Client: The target is DNA polymerase III subunit chi from Parachlamydiaceae: MILNFSTQINAMKSKVYFFNVKDNQAKIHLICSKAKESFEQEKRLQILVPTIEAGQYIDSLLWRYPEDSFLTHTLTTNLSPEWIVITTEETVNLNLAARLLNLCPHPIKYFSLFAEIYELYDESHPQKLENSKLRFKNYQDWGLALSLLK

The starting minibinder is: MSLYEEFFEEMRERGESKEDRDERRLREYAKKLLEKLKDEPEARAAILAIMDSDLPIYDKAKALKRVFIKYGEEEFKKLQSSEARSIIFSDEDD

Folding the sequences together gives this model.
């Protein structure tokens, strides 16, 4: 029954969670663990990527990892019944996802489409850290509830 | 009910045990791998043999991933060298 969410309800309750990642391995682990959690907690996930090529890389990672899983997913910009969608589309919730994982350097303008937004506080490179600080500040300026998690 | 919601309502699973759902999802995973590896007859034969085996679901999943890693290695290496990868990942080697 949860699939009848309205966009207005999501806007009133969107929360942003930043996860500190210090290197590429921690980043890969986070991406794969959030995908696995979506199946375990029965919450659909959309993964936003900045380019099709980046999406192809994430798609290939999820075919390989987590090793103890069989997480079906698809890279698309169309509506999809898949539990996990990887996309460059920022303006539509393609699979009724409760959760968005943002892998873009910019913040999520259409945050109201999702109940939870997962962000990387990315310390793996100085530029990625600066982009993370800017995303964090933008969400603060927009008045969103923020958490910084391990 | 919107057409958007109707689309997803028709796809929802009902009445399945968790074990039956996992089996169905494993079959869908294997089907997608067969499509991705359609030009690799050895990989396709291995996938079908894995799915026909008596292995537990978890062990079938691991075996399927090893087939994909073996036959998809060159594509993955190409993706790893992609400039677009660096937007998400650091240029430092893992």
């Amino acid at each position: 029954m949860i699939l009848n969410f309205s966009t207005q309800i999501n806007a009133m309750k969107s929360k942003v969670y930043f996860f500190n990642v210090k290197d590429n391995q921690a980043k890969i682990h986070l991406i794969c663990s959030k995908a696995k959690e979506s199946f375990e907690q029965e919450k659909r996930l959309q993964i936003l990527v900045p380019t099709i090529e980046a999406g192809q890389y994430i798609d290939s990672l999820l075919w390989r990892y987590p090793e103890d899983s069989f997480l079906t997913h698809t890279l698309t910009t169309n509506l999809s019944p898949e539990w996990i969608v990887i996309t460059t589309e920022e303006t539509v919730n393609l699979n009724l996802a409760a959760r968005l994982l943002n892998l873009c350097p910019h913040p999520i303008k259409y945050f109201s489409l999702f109940a939870e937004i997962y962000e990387l506080y990315d310390e793996s490179h100085p530029q990625k850290l600066e982009n993370s600080k800017l995303r964090f500040k933008n969400y603060q300026d927009w008045g969103l509830a923020l958490s910084l998690l391990k | 009910m919107s057409l958007y919601e109707e689309f997803f309502e028709e796809m929802r699973e009902r009445g399945e045990s968790k074990e039956d759902r996992d089996e169905r999802r494993l079959r869908e995973y294997a089907k997608k791998l067969l499509e991705k590896l359609k030009d690799e007859p050895e990989a396709r034969a291995a996938i079908l043999a894995i799915m026909d085996s008596d292995l537990p679901i978890y062990d079938k999943a691991k075996a399927l991933k090893r087939v994909f890693i073996k036959y998809g290695e060159e594509e993955f290496k190409k993706l790893q060298s992609s400039e677009a990868r660096s937007i998400i990942f650091s240029d430092e080697d893992d």

Consultant: Every structure and every effect on binding here comes from computation, not experiment.

Client: Binder D22 rests against target F70. Explain what D22E does to binding.

Consultant: It leaves predicted binding about the same. The longer glutamate keeps both the charge and the F70 contact, so it probably does the same job. The starting sequence remains the working design.

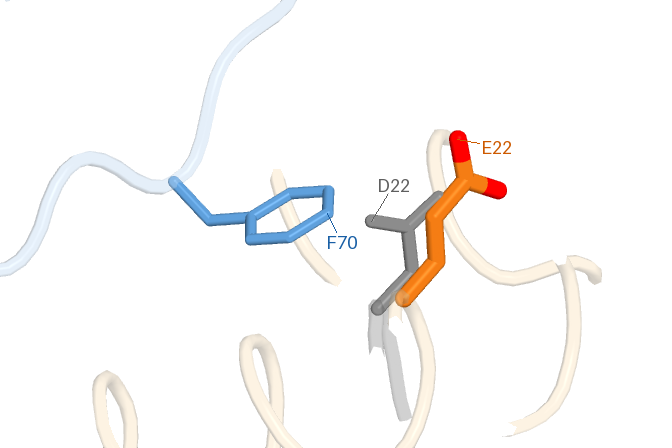
D22E beside target F70, with the old side chain gray, the new one orange and target residues blue. Each close-up shows one of several predicted models, with close polar atoms joined by dashes; some don't hold up in repeat predictions, and the text doesn't count them.

Client: Binder R85 lies against target Y57 and hydrogen-bonds to it. What's the verdict on R85F?

Consultant: Favourable: predicted binding improves. Phenylalanine gives up the hydrogen bond but stays against Y57, which may suit a nonpolar ring better than a charged group. Elsewhere, binder E73 gains a salt bridge to target R64. R85F joins the working design.

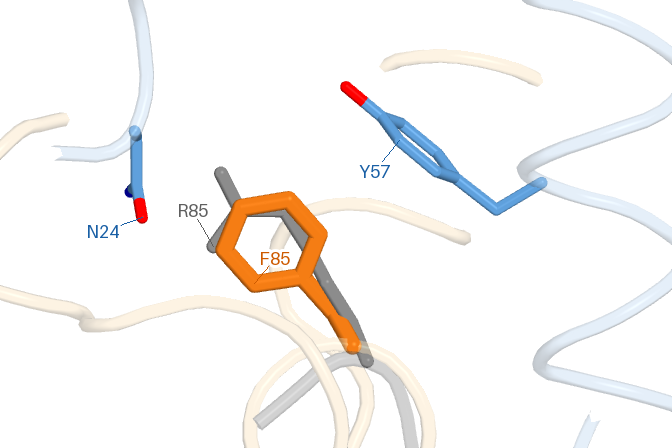
R85F with target N24 and Y57.

Client: Binder I69 touches target R64, D93 has no steady partner, and F89 nestles among target N24, K27, I28, I31, Y57 and I58. Would I69F, F89H and D93A together be a gain or a loss?

Consultant: A large predicted loss, so none is kept. F69 reaches target Y65 and E67 as well as R64, and A93 stays unengaged. H89 hydrogen-bonds to N24 and Y57 but loses I31 and I58. A polar ring in that greasy pocket is a plausible culprit, though this mutant cannot separate the mutations.

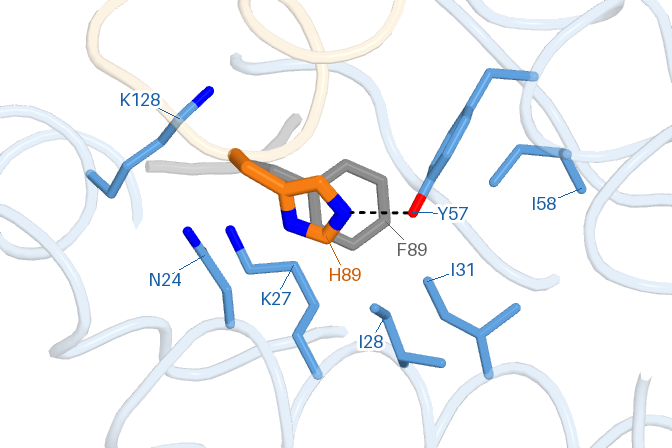
F89H with target N24, K27, I28, I31, Y57, I58 and K128.

Client: Binder Y58 sits against target D68 and F70. How does Y58M alter recognition of the target?

Consultant: Recognition improves in the prediction. Methionine keeps the same partners, while binder R25 gains a hydrogen bond to the backbone of target F39. A flexible side chain may settle more easily against this loop, but the contacts give no clear explanation. Y58M is carried forward.

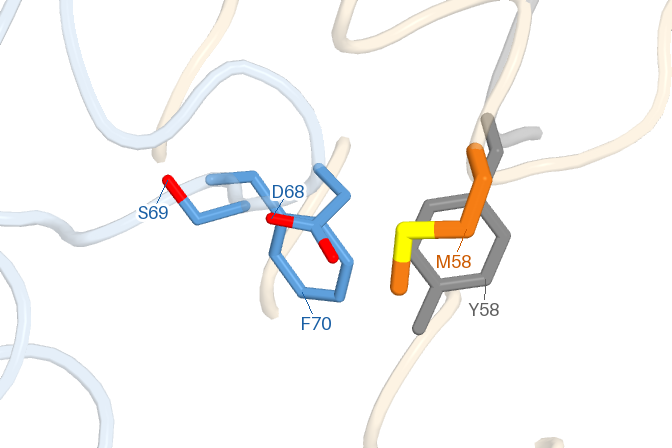
Y58M with target D68, S69 and F70.

Client: Binder E6 has no steady contact with the target. Explain what E6K does.

Consultant: It leaves modelled binding essentially unchanged. Lysine finds no partner either, so the reversed charge is probably too remote to matter. The working design keeps E6.

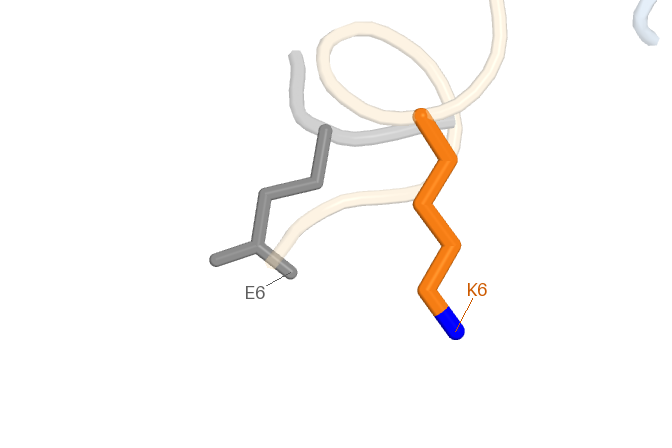
E6K, with no target residue close enough to be drawn.

Client: Binder Y4 touches target L79 and L96 and hydrogen-bonds to the backbone of N93 and L96. Binder K62 meets target E67 and D68, and binder Q80 meets target Y57. What's the verdict on Y4N, K62D and Q80R together?

Consultant: Unfavourable, with weaker predicted binding. N4 retains only target L79, D62 loses its contacts, and R80 stays on Y57. Losing the tyrosine ring could hurt, as could placing an aspartate beside acidic residues, but neither effect is isolated. All are dropped.

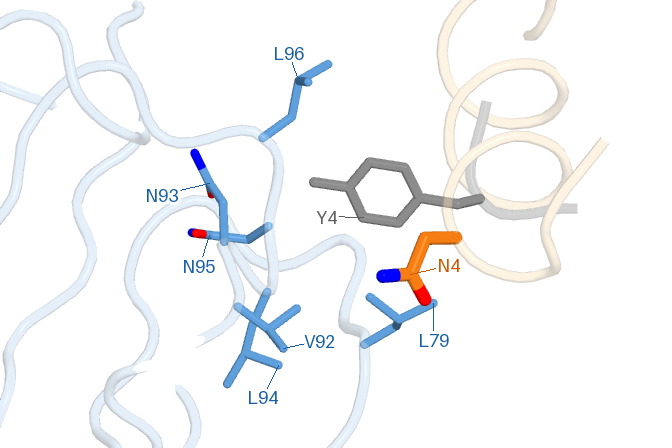
Y4N with target L79, V92, N93, L94, N95 and L96.

Client: The binder's own L79 leans on target Q56 and Y57. Would L79N be a gain or a loss?

Consultant: A loss, and a large one in the prediction. Asparagine keeps those neighbours and even adds a hydrogen bond to target S60. That bond probably cannot repay the cost of burying a polar amide where leucine covered the target helix. Leucine stays.

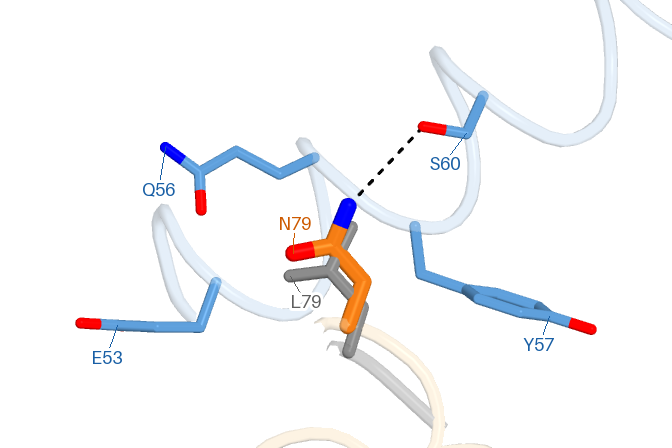
Binder L79N with target E53, Q56, Y57 and S60.

Client: Binder A46 has no steady contact, and binder I57 touches target F70. Binder S90 hydrogen-bonds to target S124 and, through its backbone, to N24. How do A46E, I57P and S90V together alter recognition?

Consultant: Predicted recognition improves. E46 makes no steady contact, and P57 lets go of F70. V90 keeps the backbone bond to N24 and trades the bonding with S124 for close contact with S124 and K128. That added nonpolar surface could explain the gain, though this mutant alone cannot assign credit. All three enter the working design.

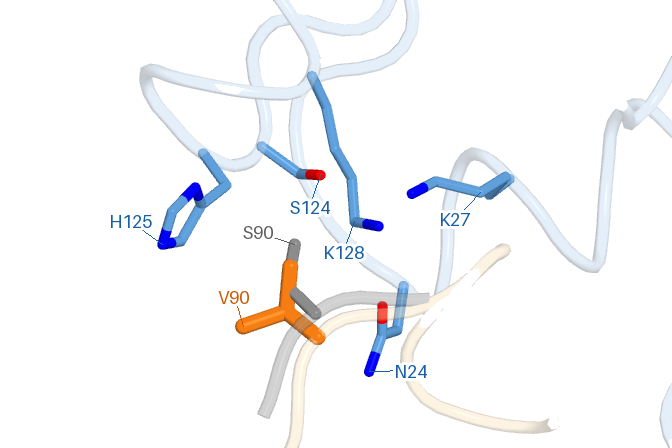
S90V with target N24, K27, S124, H125 and K128.

Client: Binder F7 has no steady contact in the working design. Explain what F7Y does.

Consultant: It leaves expected binding about where it was. Tyrosine only grazes target P81, apparently too lightly to matter, and is not adopted.

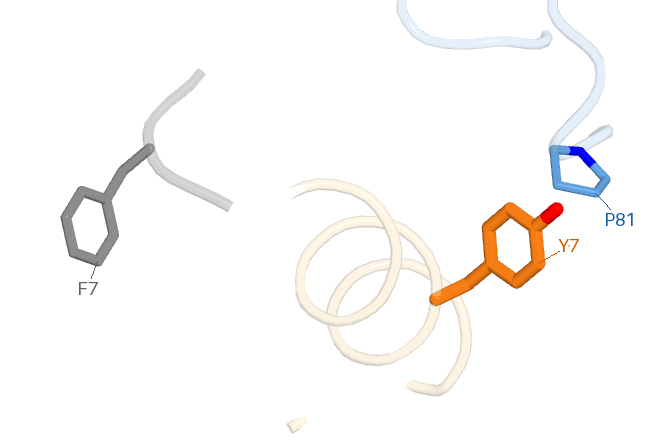
F7Y near target P81, with the old binder laid onto the new pose.

Client: Binder F89 still fills the pocket of target N24, K27, I28, I31, Y57 and I58. What's the verdict on F89N?

Consultant: Unfavourable: predicted binding weakens. Asparagine touches N24 and hydrogen-bonds to Y57, but leaves K27 and the isoleucines behind. As with histidine earlier, polar bonding seems a poor substitute for filling a hydrophobic pocket. F89 stays.

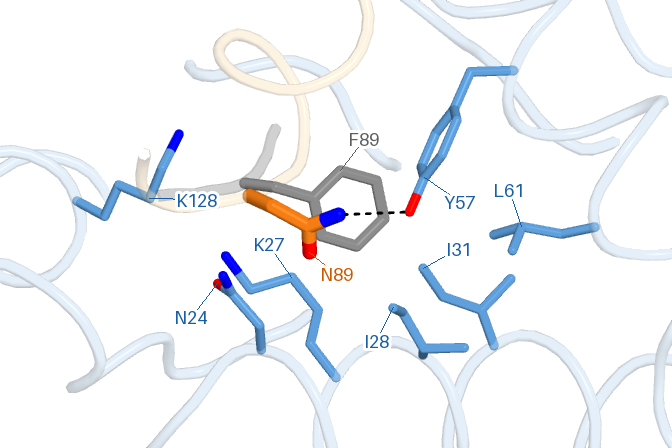
F89N with target N24, K27, I28, I31, Y57, L61 and K128.

Client: Binder F68 lies against target S60, W63 and R64. Would F68Y be a gain or a loss?

Consultant: Neither, by the prediction. Tyrosine has the same partners, suggesting that the ring does the work and the hydroxyl is merely tolerated. The working design keeps F68.

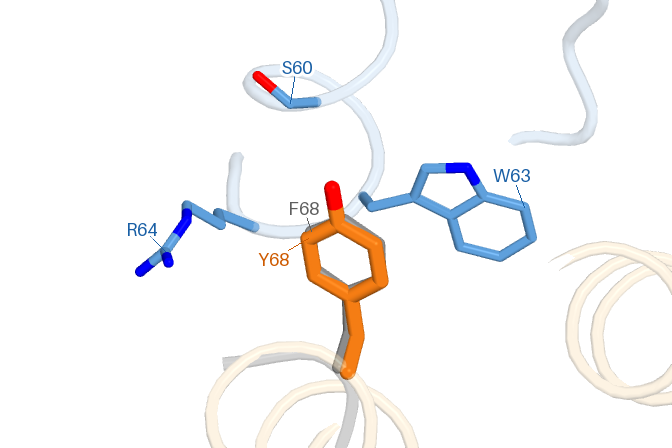
F68Y with target S60, W63 and R64.

Client: Binder K32 touches target W63 and T72 and forms a salt bridge with E82. How does K32M alter recognition?

Consultant: Modelled recognition is about unchanged. Methionine loses the salt bridge but keeps those neighbours and adds target H73. The long nonpolar stretch that both residues share may matter more than the charge. K32 is retained.

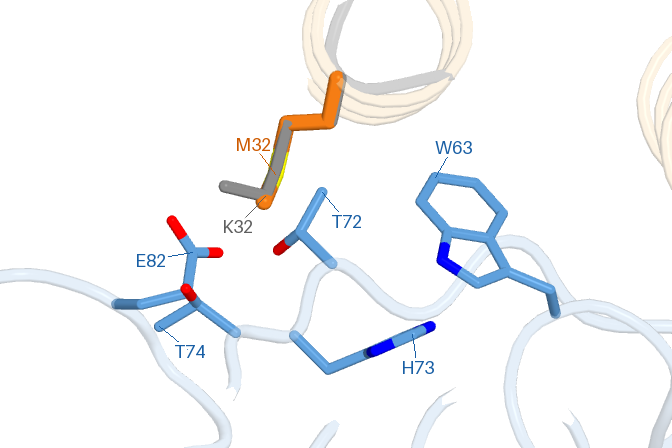
K32M with target W63, T72, H73, T74 and E82.

Client: Binder E10 has no steady partner. Explain what E10R does.

Consultant: It makes no clear difference to predicted binding. Arginine reaches target P81, but such a peripheral contact probably adds little. The working design stands.

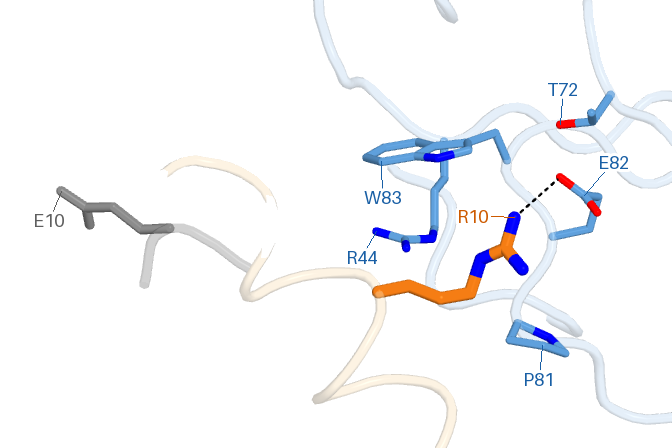
E10R with target R44, T72, P81, E82 and W83, the old binder laid onto the new pose.

Client: Binder L3, F7 and E10 all lack steady contacts. What's the verdict on L3I, F7Y and E10R together?

Consultant: Neutral: computed binding is much the same. None of the new residues holds a steady contact, and the P81 contacts seen with the single mutations do not persist. These positions in the first helix seem to contribute little, and none of the mutations is kept.

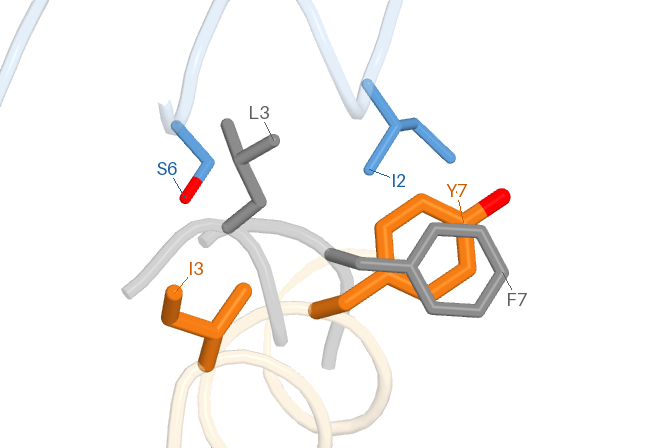
L3I and F7Y with target I2 and S6, the old binder laid onto the new pose.

Client: Binder V90 sits against target S124 and K128, its backbone bonded to N24. Would V90S be a gain or a loss?

Consultant: A predicted loss. Serine keeps the N24 bond and regains a hydrogen bond to S124, but loses the snug contact with S124 and K128. This reversal isolates position 90, suggesting that valine contributed to the earlier combined gain. It leaves the value of A46E and I57P unresolved. V90 stays.

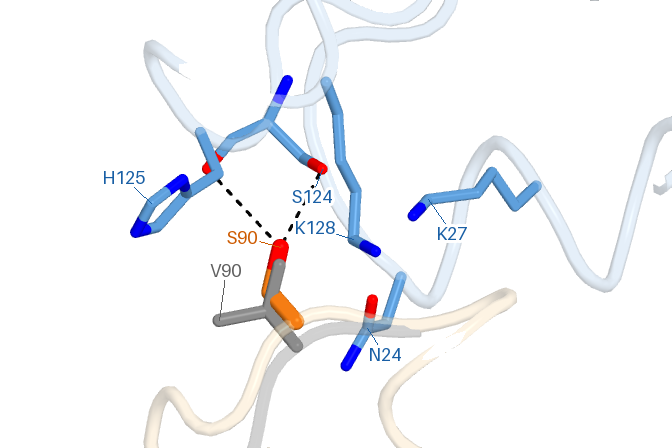
V90S with target N24, K27, S124, H125 and K128.

Client: Which design comes out best overall?

Consultant: The working design carrying A46E, I57P, Y58M, R85F and S90V. It is predicted to bind far better than the start, with a confidently modelled interface.

Its sequence is: MSLYEEFFEEMRERGESKEDRDERRLREYAKKLLEKLKDEPEARAEILAIMDSDLPPMDKAKALKRVFIKYGEEEFKKLQSSEAFSIIFVDEDD

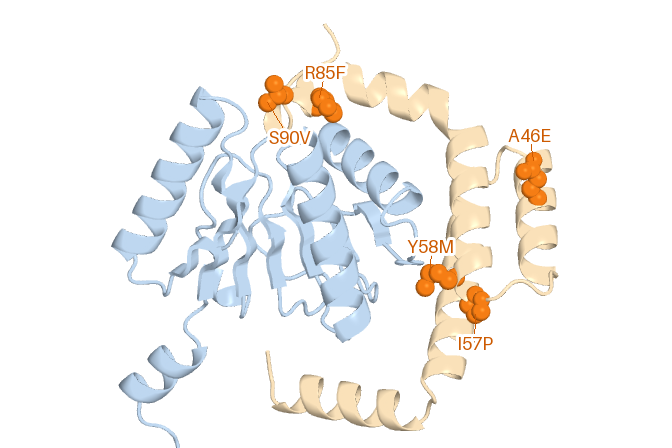
The whole final complex, with the target pale blue, the binder pale orange and side chains that differ from the start as orange spheres.

Client: What does this target want from a binder?

Consultant: The predictions favor nonpolar coverage around target Y57 and the neighbouring pocket. On the binder, that means leucine at 79, phenylalanine at 85, a large hydrophobic ring at 89 reaching target I28, I31 and I58, and valine at 90 against target S124 and K128. Binder F76 and I88 also line this region, and the backbone from 86 to 90 hydrogen-bonds to target N24, K27 and K128.

The other main patch surrounds target W63 and F70. There the predictions favor methionine over tyrosine at binder 58, and accept phenylalanine or tyrosine at 68 and lysine or methionine at 32. Binder Y29 touches both target rings, while binder R21, R25, K36 and E73 supply salt bridges, though none of these was varied.

The predictions argue against small polar residues at binder 79, 89 and 90, where each comes out weaker despite making a hydrogen bond. Less certainly, they discourage an acid at binder 62, beside target E67 and D68. The mutations at binder 3, 6, 7 and 10 offer little either way.